Editing a minibinder against a Thioclava HPt domain-containing protein

The target was an HPt domain-containing protein from Thioclava.

Target sequence: MVNVQTENHGVNLVIAQIRRDFVASLLQRSLTLEALKLAAAAAQDKDQAVFEIGAMAHKIAGVAGTLGFDRLSEISLALDTLIGPAGGGNHATTESWTKVQDLVETLLDEMEALMDQADS

Starting minibinder sequence: SSEIAIALIKFLRRRIKKLEDKLAKIKAKLKSANSEEQKRKYKKALKKINSQIKFLKKQMDKQIEELKA

Modelled complex:
């Protein structure tokens, strides 16, 4: 028979560890995102890089929301929504790329903030 | 391509610098720690940060090698 208070403590510890593991994963994800941003900025045809940015944003938004990283989830969702399900198609213009780039920078800043807080 | 590698090296150097600064702060906290629990906490944090620095330095070396190619 499991004491309810003891069981809730154990579940909270597991959730806390999953949250820490997710924040640790942001190190590699931020490197990948920076590389995609730079590749997209340099490319005349940005479709593939922007598609990959959108795929990453989509995954982060779902996991972050589930784990209670609300600001990270909100930024990621905004980026995912901006890019859309198909990815890339309308991002040839300076204005549309500027919007994507701004959200990517905001996302990178939030990822860095979370990693900085976790390492304290 | 060379521009991308250089930009990535700059990003990696900035992130490594932040981690090295945090490492120094945690080393100072460990030095002034009063309990075995605090010491254990700070030693665990040091190990994690050192691993992250090692990972980023490895990625930076890869970018430097790409510049040489």
């Amino acid at each position: 028979m499991v004491n309810v208070q003891t069981e809730n403590h154990g579940v909270n510890l597991v959730i806390a560890q999953i949250r820490r593991d997710f924040v640790a994963s942001l190190l590699q994800r931020s490197l990948t995102l920076e590389a995609l941003k730079l590749a997209a900025a340099a490319a005349q045809d940005k479709d593939q890089a922007v598609f990959e940015i959108g795929a990453m944003a989509h995954k982060i938004a779902g996991v972050a929301g589930t784990l209670g990283f609300d600001r990270l989830s909100e930024i990621s969702l905004a980026l995912d929504t901006l890019i859309g399900p198909a990815g890339g198609g309308n991002h040839a213009t300076t204005e549309s790329w500027t919007k994507v780039q701004d959200l990517v920078e905001t996302l990178l800043d939030e990822m860095e903030a979370l990693m900085d807080q976790a390492d304290s | 391509s060379s521009e991308i590698a250089i930009a990535l090296i700059k990003f990696l150097r900035r992130r490594i610098k932040k981690l090295e600064d945090k490492l120094a702060k945690i080393k100072a906290k460990l030095k002034s720690a009063n309990s075995e629990e605090q010491k254990r906490k700070y030693k665990k944090a040091l190990k994690k940060i050192n691993s992250q620095i090692k990972f980023l330095k490895k990625q930076m070396d890869k970018q430097i090698e790409e510049l040489k190619a």

All structures and binding effects described here were computed rather than measured, so however believable they seem, they remain predictions.

Design 1. The edits were L8T+K22V, both in the binder's first helix. L8 had rested against the target's E34, A35 and L38, while K22 had made a salt bridge with target D119 and a hydrogen bond to the backbone of D116. The pair was far inferior by the score to the starting design, which remained the running best. The variant could not be placed on the target with confidence. Threonine is smaller and more polar than leucine, and a valine side chain can form neither of lysine's polar bonds, so either edit or both could have been responsible.

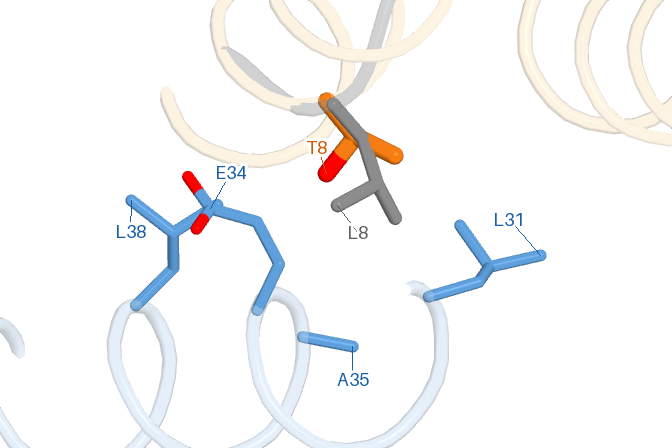
L8T is shown with the variant laid onto the earlier design's pose, the old side chain in gray, the new one in orange, and target L31, E34, A35 and L38 in blue. Dashes in these pictures mark polar contacts in a single prediction; the text goes by what most predictions agree on, which may be fewer bonds.

Design 2. L12A+R14K changed two more positions in the first helix, where L12 had touched target L31 and R14 had paired with target E112. The predicted effect was negative, and neither edit was kept. No reliable binding arrangement emerged. Lysine preserves the positive charge whereas alanine removes most of a hydrophobic side chain, which made lost packing on L31 a plausible explanation, though the pair did not isolate it.

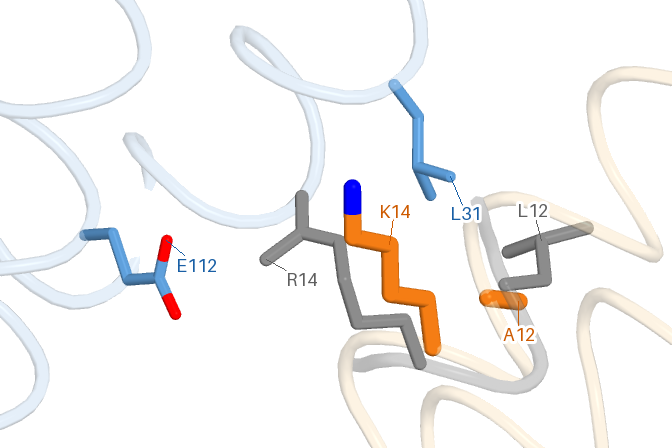
L12A and R14K are shown with target L31 and E112.

Design 3. Next came A7L+R15Y, again in the first helix. A7 had sat against target L38, and R15 had formed salt bridges with target E112 and D116 while leaning on M115. The modelled interaction got weaker, so the running best stood. The new side chains' contacts could not be established. Leucine may have crowded a spot suited to alanine, or tyrosine's long, rigid ring may have fitted poorly where arginine could bend.

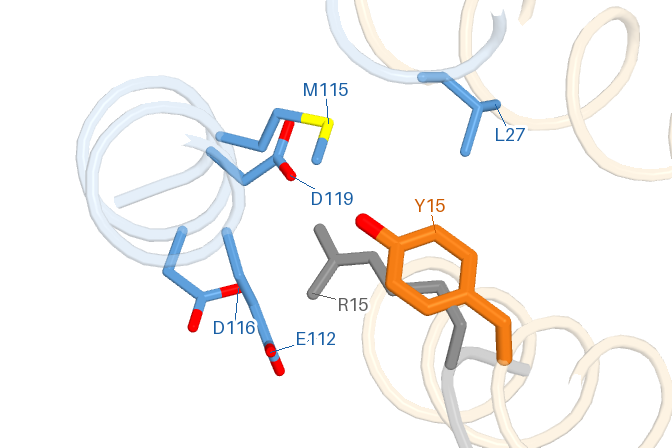
R15Y is shown among target L27, E112, M115, D116 and D119.

Design 4. K22E reversed the charge of the binder lysine that had reached target D119 and the backbone of D116. This design was inferior by the score and was dropped. Its position on the target was uncertain, but the chemistry suggested a reason. Glutamate would bring a negative charge to an already acidic stretch, and it could not donate a hydrogen bond to a backbone carbonyl as lysine can.

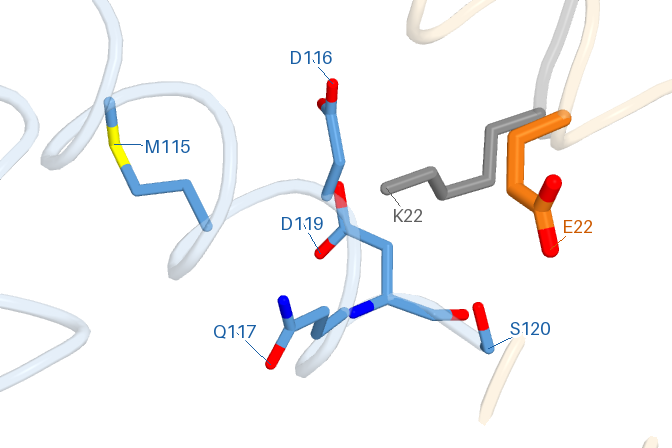
K22E is shown beside target M115, D116, Q117, D119 and S120.

Design 5. In the binder's second helix, Q59Y replaced a glutamine that had lain against target L31. The result was a weaker modelled interaction, and Q59 stayed. The prediction did not settle on a trustworthy complex. An aromatic ring can pack well on leucine, so the cause was unclear, although tyrosine may have been too bulky or inflexible for this spot.

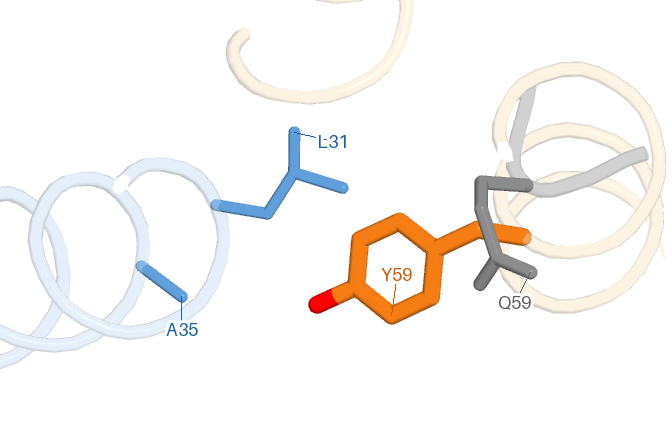
Q59Y is shown with target L31 and A35.

Design 6. F11H exchanged one ring for another in the first helix, where the phenylalanine had covered target L31 and E34. The edit had a negative predicted effect and was not carried forward. There was no dependable pose to inspect. Histidine is smaller and more polar, so it probably offered a poorer surface for the leucine and for the nonpolar stem of the glutamate.

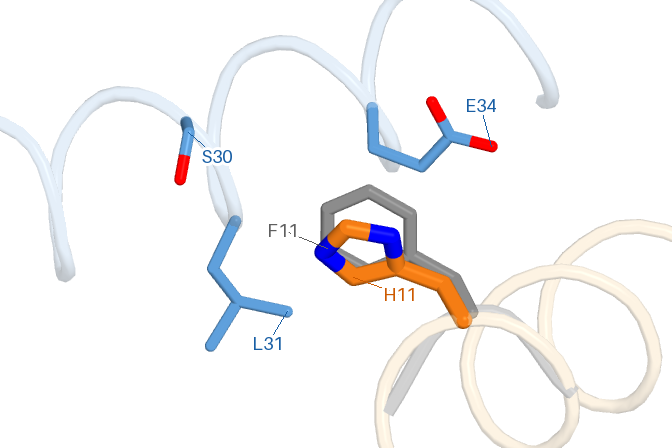
F11H is overlaid on the earlier design's pose, next to target S30, L31 and E34.

Design 7. K18R altered a first-helix lysine that had both packed against target E112 and formed a salt bridge with it. By the score, the variant was inferior to the running best, and lysine was retained. Its contacts could not be assigned with confidence. Since the charge was unchanged, the shape may have mattered: arginine's broad, flat end has different geometric needs from lysine's compact amino group.

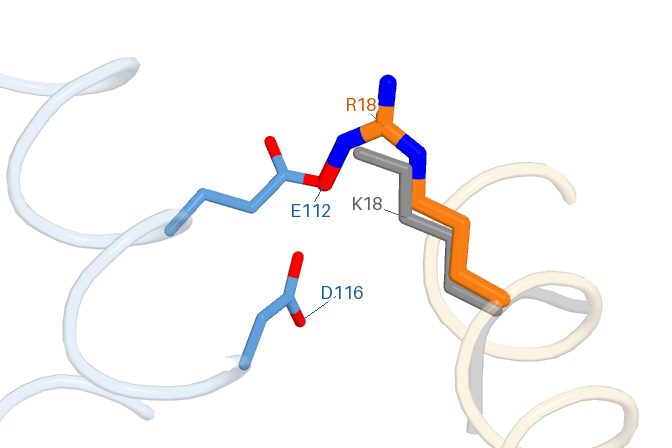
K18R is shown with target E112 and D116.

Design 8. L8W+K48N made one edit in each helix. L8 had nestled among target E34, A35 and L38, and K48 had made a salt bridge with target D119. The modelled interaction weakened, and both edits were discarded. No clear binding mode was found. Tryptophan might have overfilled the leucine's space, and asparagine gave up a charge near D119, but the two effects could not be separated.

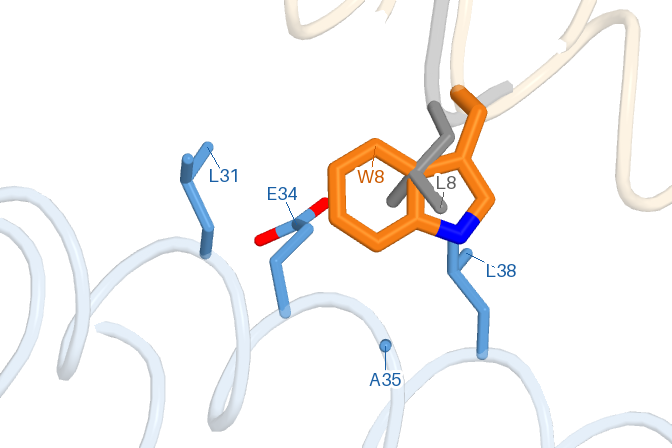
L8W is shown against target L31, E34, A35 and L38.

Design 9. F11N put a small amide in place of the binder ring that had contacted target L31 and E34. The predicted effect was negative, leaving the starting design as the running best. This variant also lacked a reliable placement. Taken with F11H, it suggested that this part of the target was better matched by a broad nonpolar face than by a smaller, polar side chain.

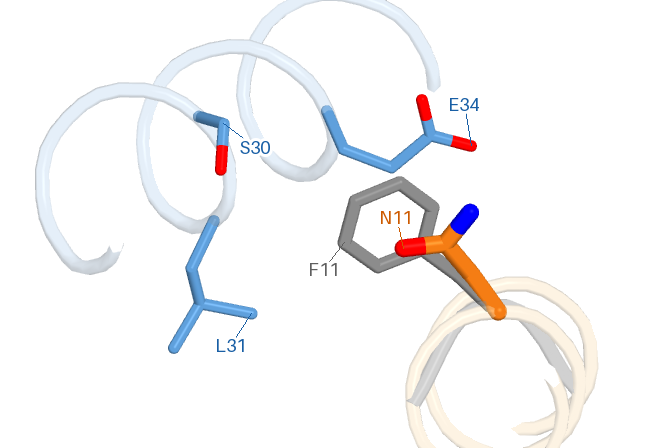
F11N is superimposed on the earlier design's pose, with target S30, L31 and E34.

Design 10. L8I+L56R changed two binder leucines, the first touching target E34, A35 and L38, and the other, in the second helix, touching target L27. The combination proved inferior by the score and was set aside. How it would sit on the target was unresolved. Isoleucine branches closer to the backbone and may have fitted differently, while arginine would have brought a charge up to a hydrophobic residue. Either could have accounted for the loss.

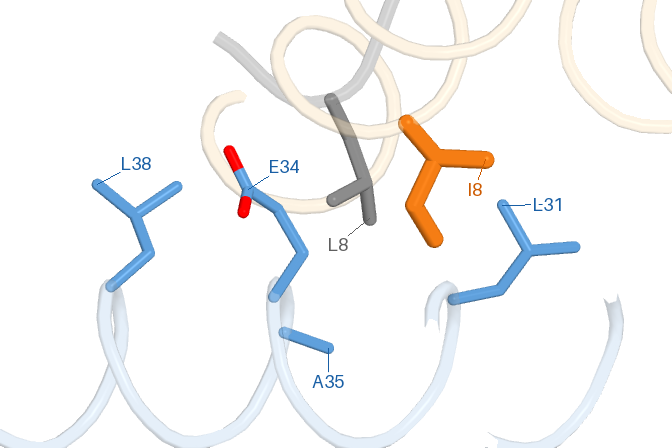
L8I is shown with target L31, E34, A35 and L38.

Design 11. R15H replaced the first-helix arginine that had bridged to target E112 and D116 and touched M115. The modelled interaction got stronger, and this became the running best. H15 packed against target L27 and E112, and the binder's F11 gained a contact with target S30. The arginine's salt bridges were evidently dispensable in the model. A compact, partly polar ring may have suited the boundary between hydrophobic L27 and acidic E112, letting the helix settle more snugly. The larger tyrosine in design 3 might not have allowed that, though A7L clouded the comparison.

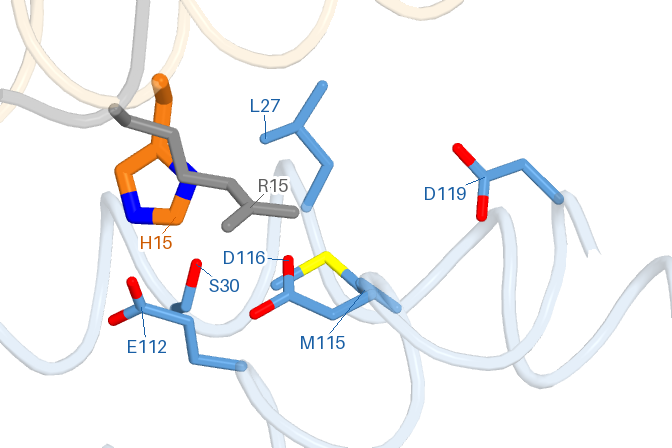
R15H is shown among target L27, S30, E112, M115, D116 and D119.

Design 12. With R15H carried forward, F11I changed the phenylalanine that now lay across target S30, L31 and E34. Its predicted effect was negative, so F11 stayed. I11 reached only E34. Contacts also disappeared elsewhere, between binder L8 and target E34, binder H15 and target E112, and binder F55 and target L31. Hydrophobicity alone therefore seemed insufficient. All the replacements tried here were consistent with a need for phenylalanine's large, flat, nonpolar ring, which may also have helped to seat its neighbours.

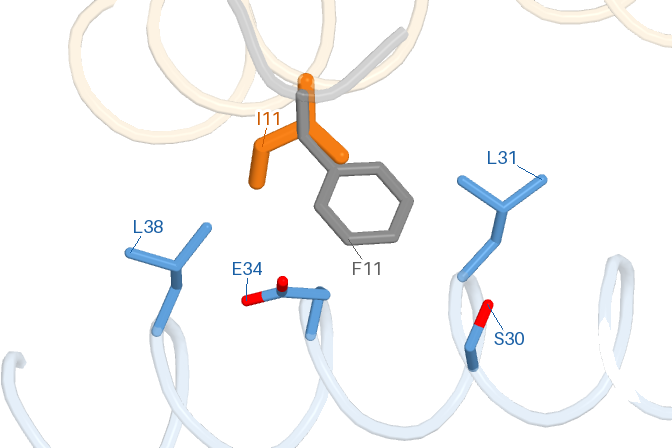
F11I is shown beside target S30, L31, E34 and L38.

Design 13. F55W enlarged a second-helix aromatic residue that, in the running best, had touched target Q28 and L31. This design was far superior by the score and took over as the running best, carrying R15H+F55W. W55 kept both contacts and extended to target L27. The likely reason was that the wider indole ring could span both leucines and the neighbouring glutamine, burying more of the target's hydrophobic surface.

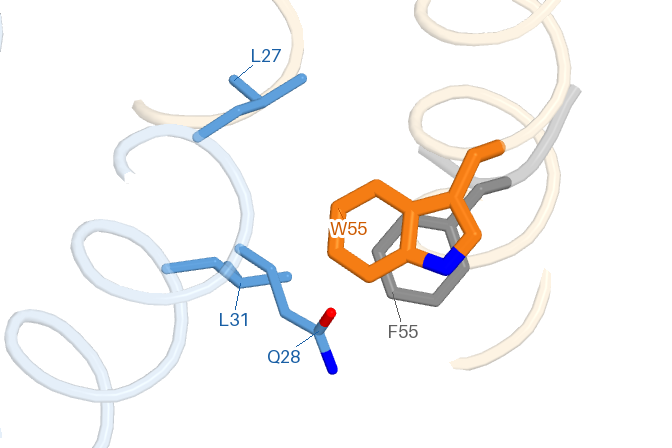
F55W is shown with target L27, Q28 and L31.

Design 14. In K22A+K43R, the first edit removed a lysine that by this stage was hydrogen bonding to the backbone of target M115 and A118. The other changed a second-helix lysine with no consistent target contact. The modelled interaction became much weaker, and neither was kept. No credible pose was obtained. Alanine cannot reach the backbone at the end of the target helix, so losing that anchor was the likelier cause, in keeping with the earlier K22 variants. A contribution from K43R could not be excluded.

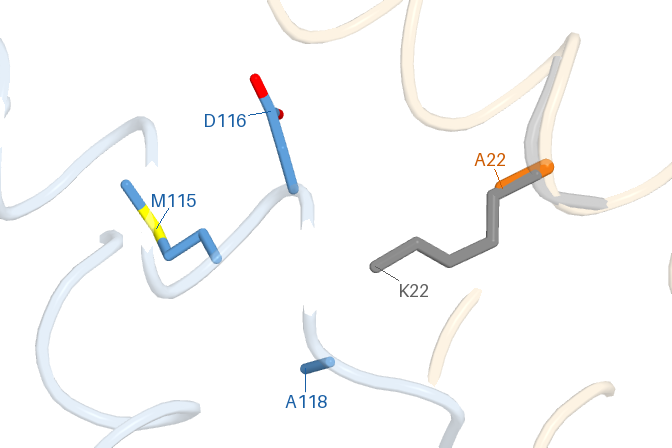
K22A is laid onto the earlier design's pose, near target M115, D116 and A118.

Design 15. L12I+A45R combined an edit in the first helix, where L12 had touched target L31, with one in the second, where A45 had touched target S120. The predicted effect was positive, and both joined the running best. I12 still packed against L31, R45 only grazed target D119 and S120, and binder K22 gained a contact with target D116. Isoleucine may have adjusted the packing, or arginine may have added a loose attraction to the acidic end of the target. The contacts did not reveal which edit mattered more.

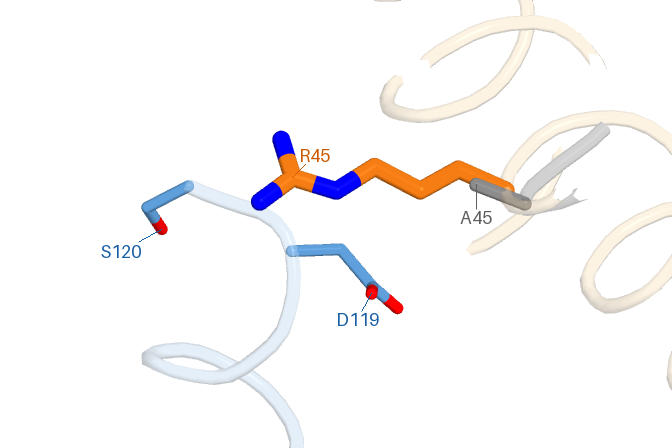
A45R is shown with target D119 and S120.

Design 16. K27E reversed the charge of a lysine in the binder's first helix that had made no lasting contact with the target. The modelled interaction was essentially unchanged, and the running best kept its lysine. E27 likewise stayed clear of the target. The same substitution had been harmful at binder position 22, so the cost of a negative charge appeared to depend on its closeness to the interface.

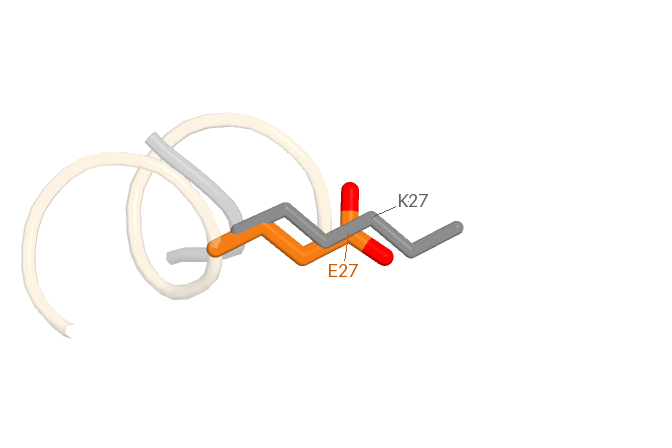
K27E is shown on the binder, with no target residue close enough to be drawn.

Design 17. R14K, this time alone, replaced the binder arginine that had formed a salt bridge with target E112. It came out about level with the running best by the score and was not adopted. K14 maintained the bridge. Elsewhere, binder R45 gained a salt bridge with target D119, while binder H15 lost its contact with E112. Either positive side chain seemed adequate here. That cast more suspicion on L12A in design 2, although the surrounding sequence had changed since then.

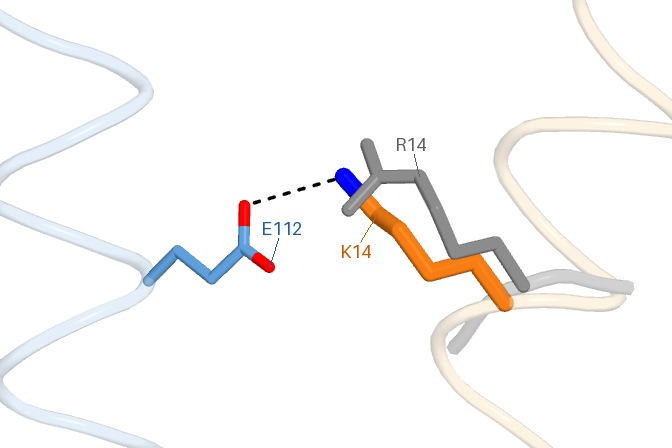
R14K is shown with target E112.

Design 18. R14M put a long, uncharged side chain in place of the same arginine, the partner of target E112. The modelled interaction got weaker, and R14 was retained. M14 made only marginal contact with E112, and a new salt bridge between binder R45 and target D119 apparently did not compensate. Since lysine had been tolerated and the similarly sized methionine was not, positive charge was probably the important property at this position.

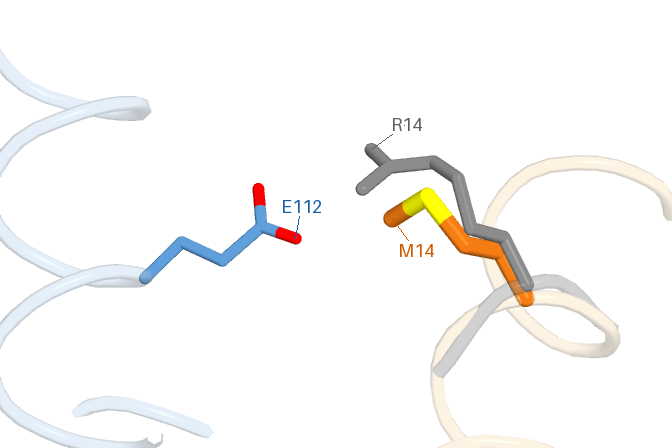
R14M is shown beside target E112.

The best design overall was design 15, which carried L12I+R15H+A45R+F55W. It was far superior by the score to the starting design, and its interface was predicted with confidence.

Final sequence: SSEIAIALIKFIRRHIKKLEDKLAKIKAKLKSANSEEQKRKYKKRLKKINSQIKWLKKQMDKQIEELKA

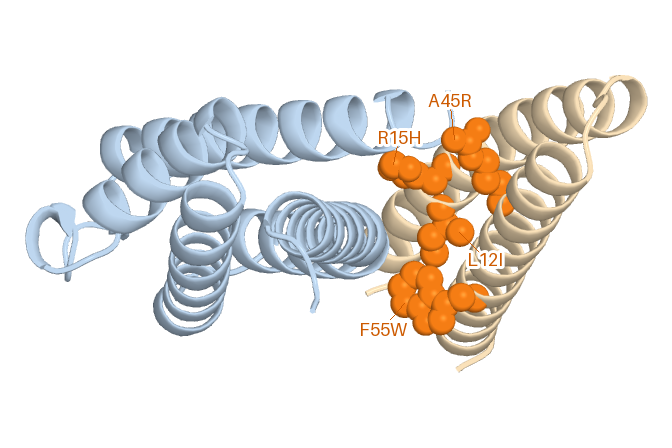
The whole final complex is shown with the target in pale blue, the binder in pale orange, and the side chains that differ from the start as orange spheres.

The predictions favored a binder that covered the target's largely hydrophobic stretch from L27 to L38 with closely fitting side chains. On the binder, that meant phenylalanine at 11 over target S30, L31 and E34, and tryptophan at 55 across target L27, Q28 and L31, the latter giving the largest predicted gain. Binder I4, A7 and L8 gathered around target L38, I12 and Q59 met L31, and Q52 and L56 met L27. Support for the exact residues was thinner there, since positions 4 and 52 were never edited, and 7, 8, 12 and 56 changed only alongside other edits.

Toward the target's acidic stretch from E112 to D119, the predictions favored a positive charge at binder position 14, lysine over arginine at 18, and a lysine at 22 that could hydrogen bond to the target backbone. At position 15, between the hydrophobic and acidic surfaces, they preferred a compact histidine to arginine despite the lost salt bridges. They argued against smaller or more polar residues at 11, an uncharged methionine at 14, an acidic residue at 22 and tyrosine at 59. Less certainly, because the edits came in pairs, they also argued against replacing L8 or shortening the side chains at 12 and 22.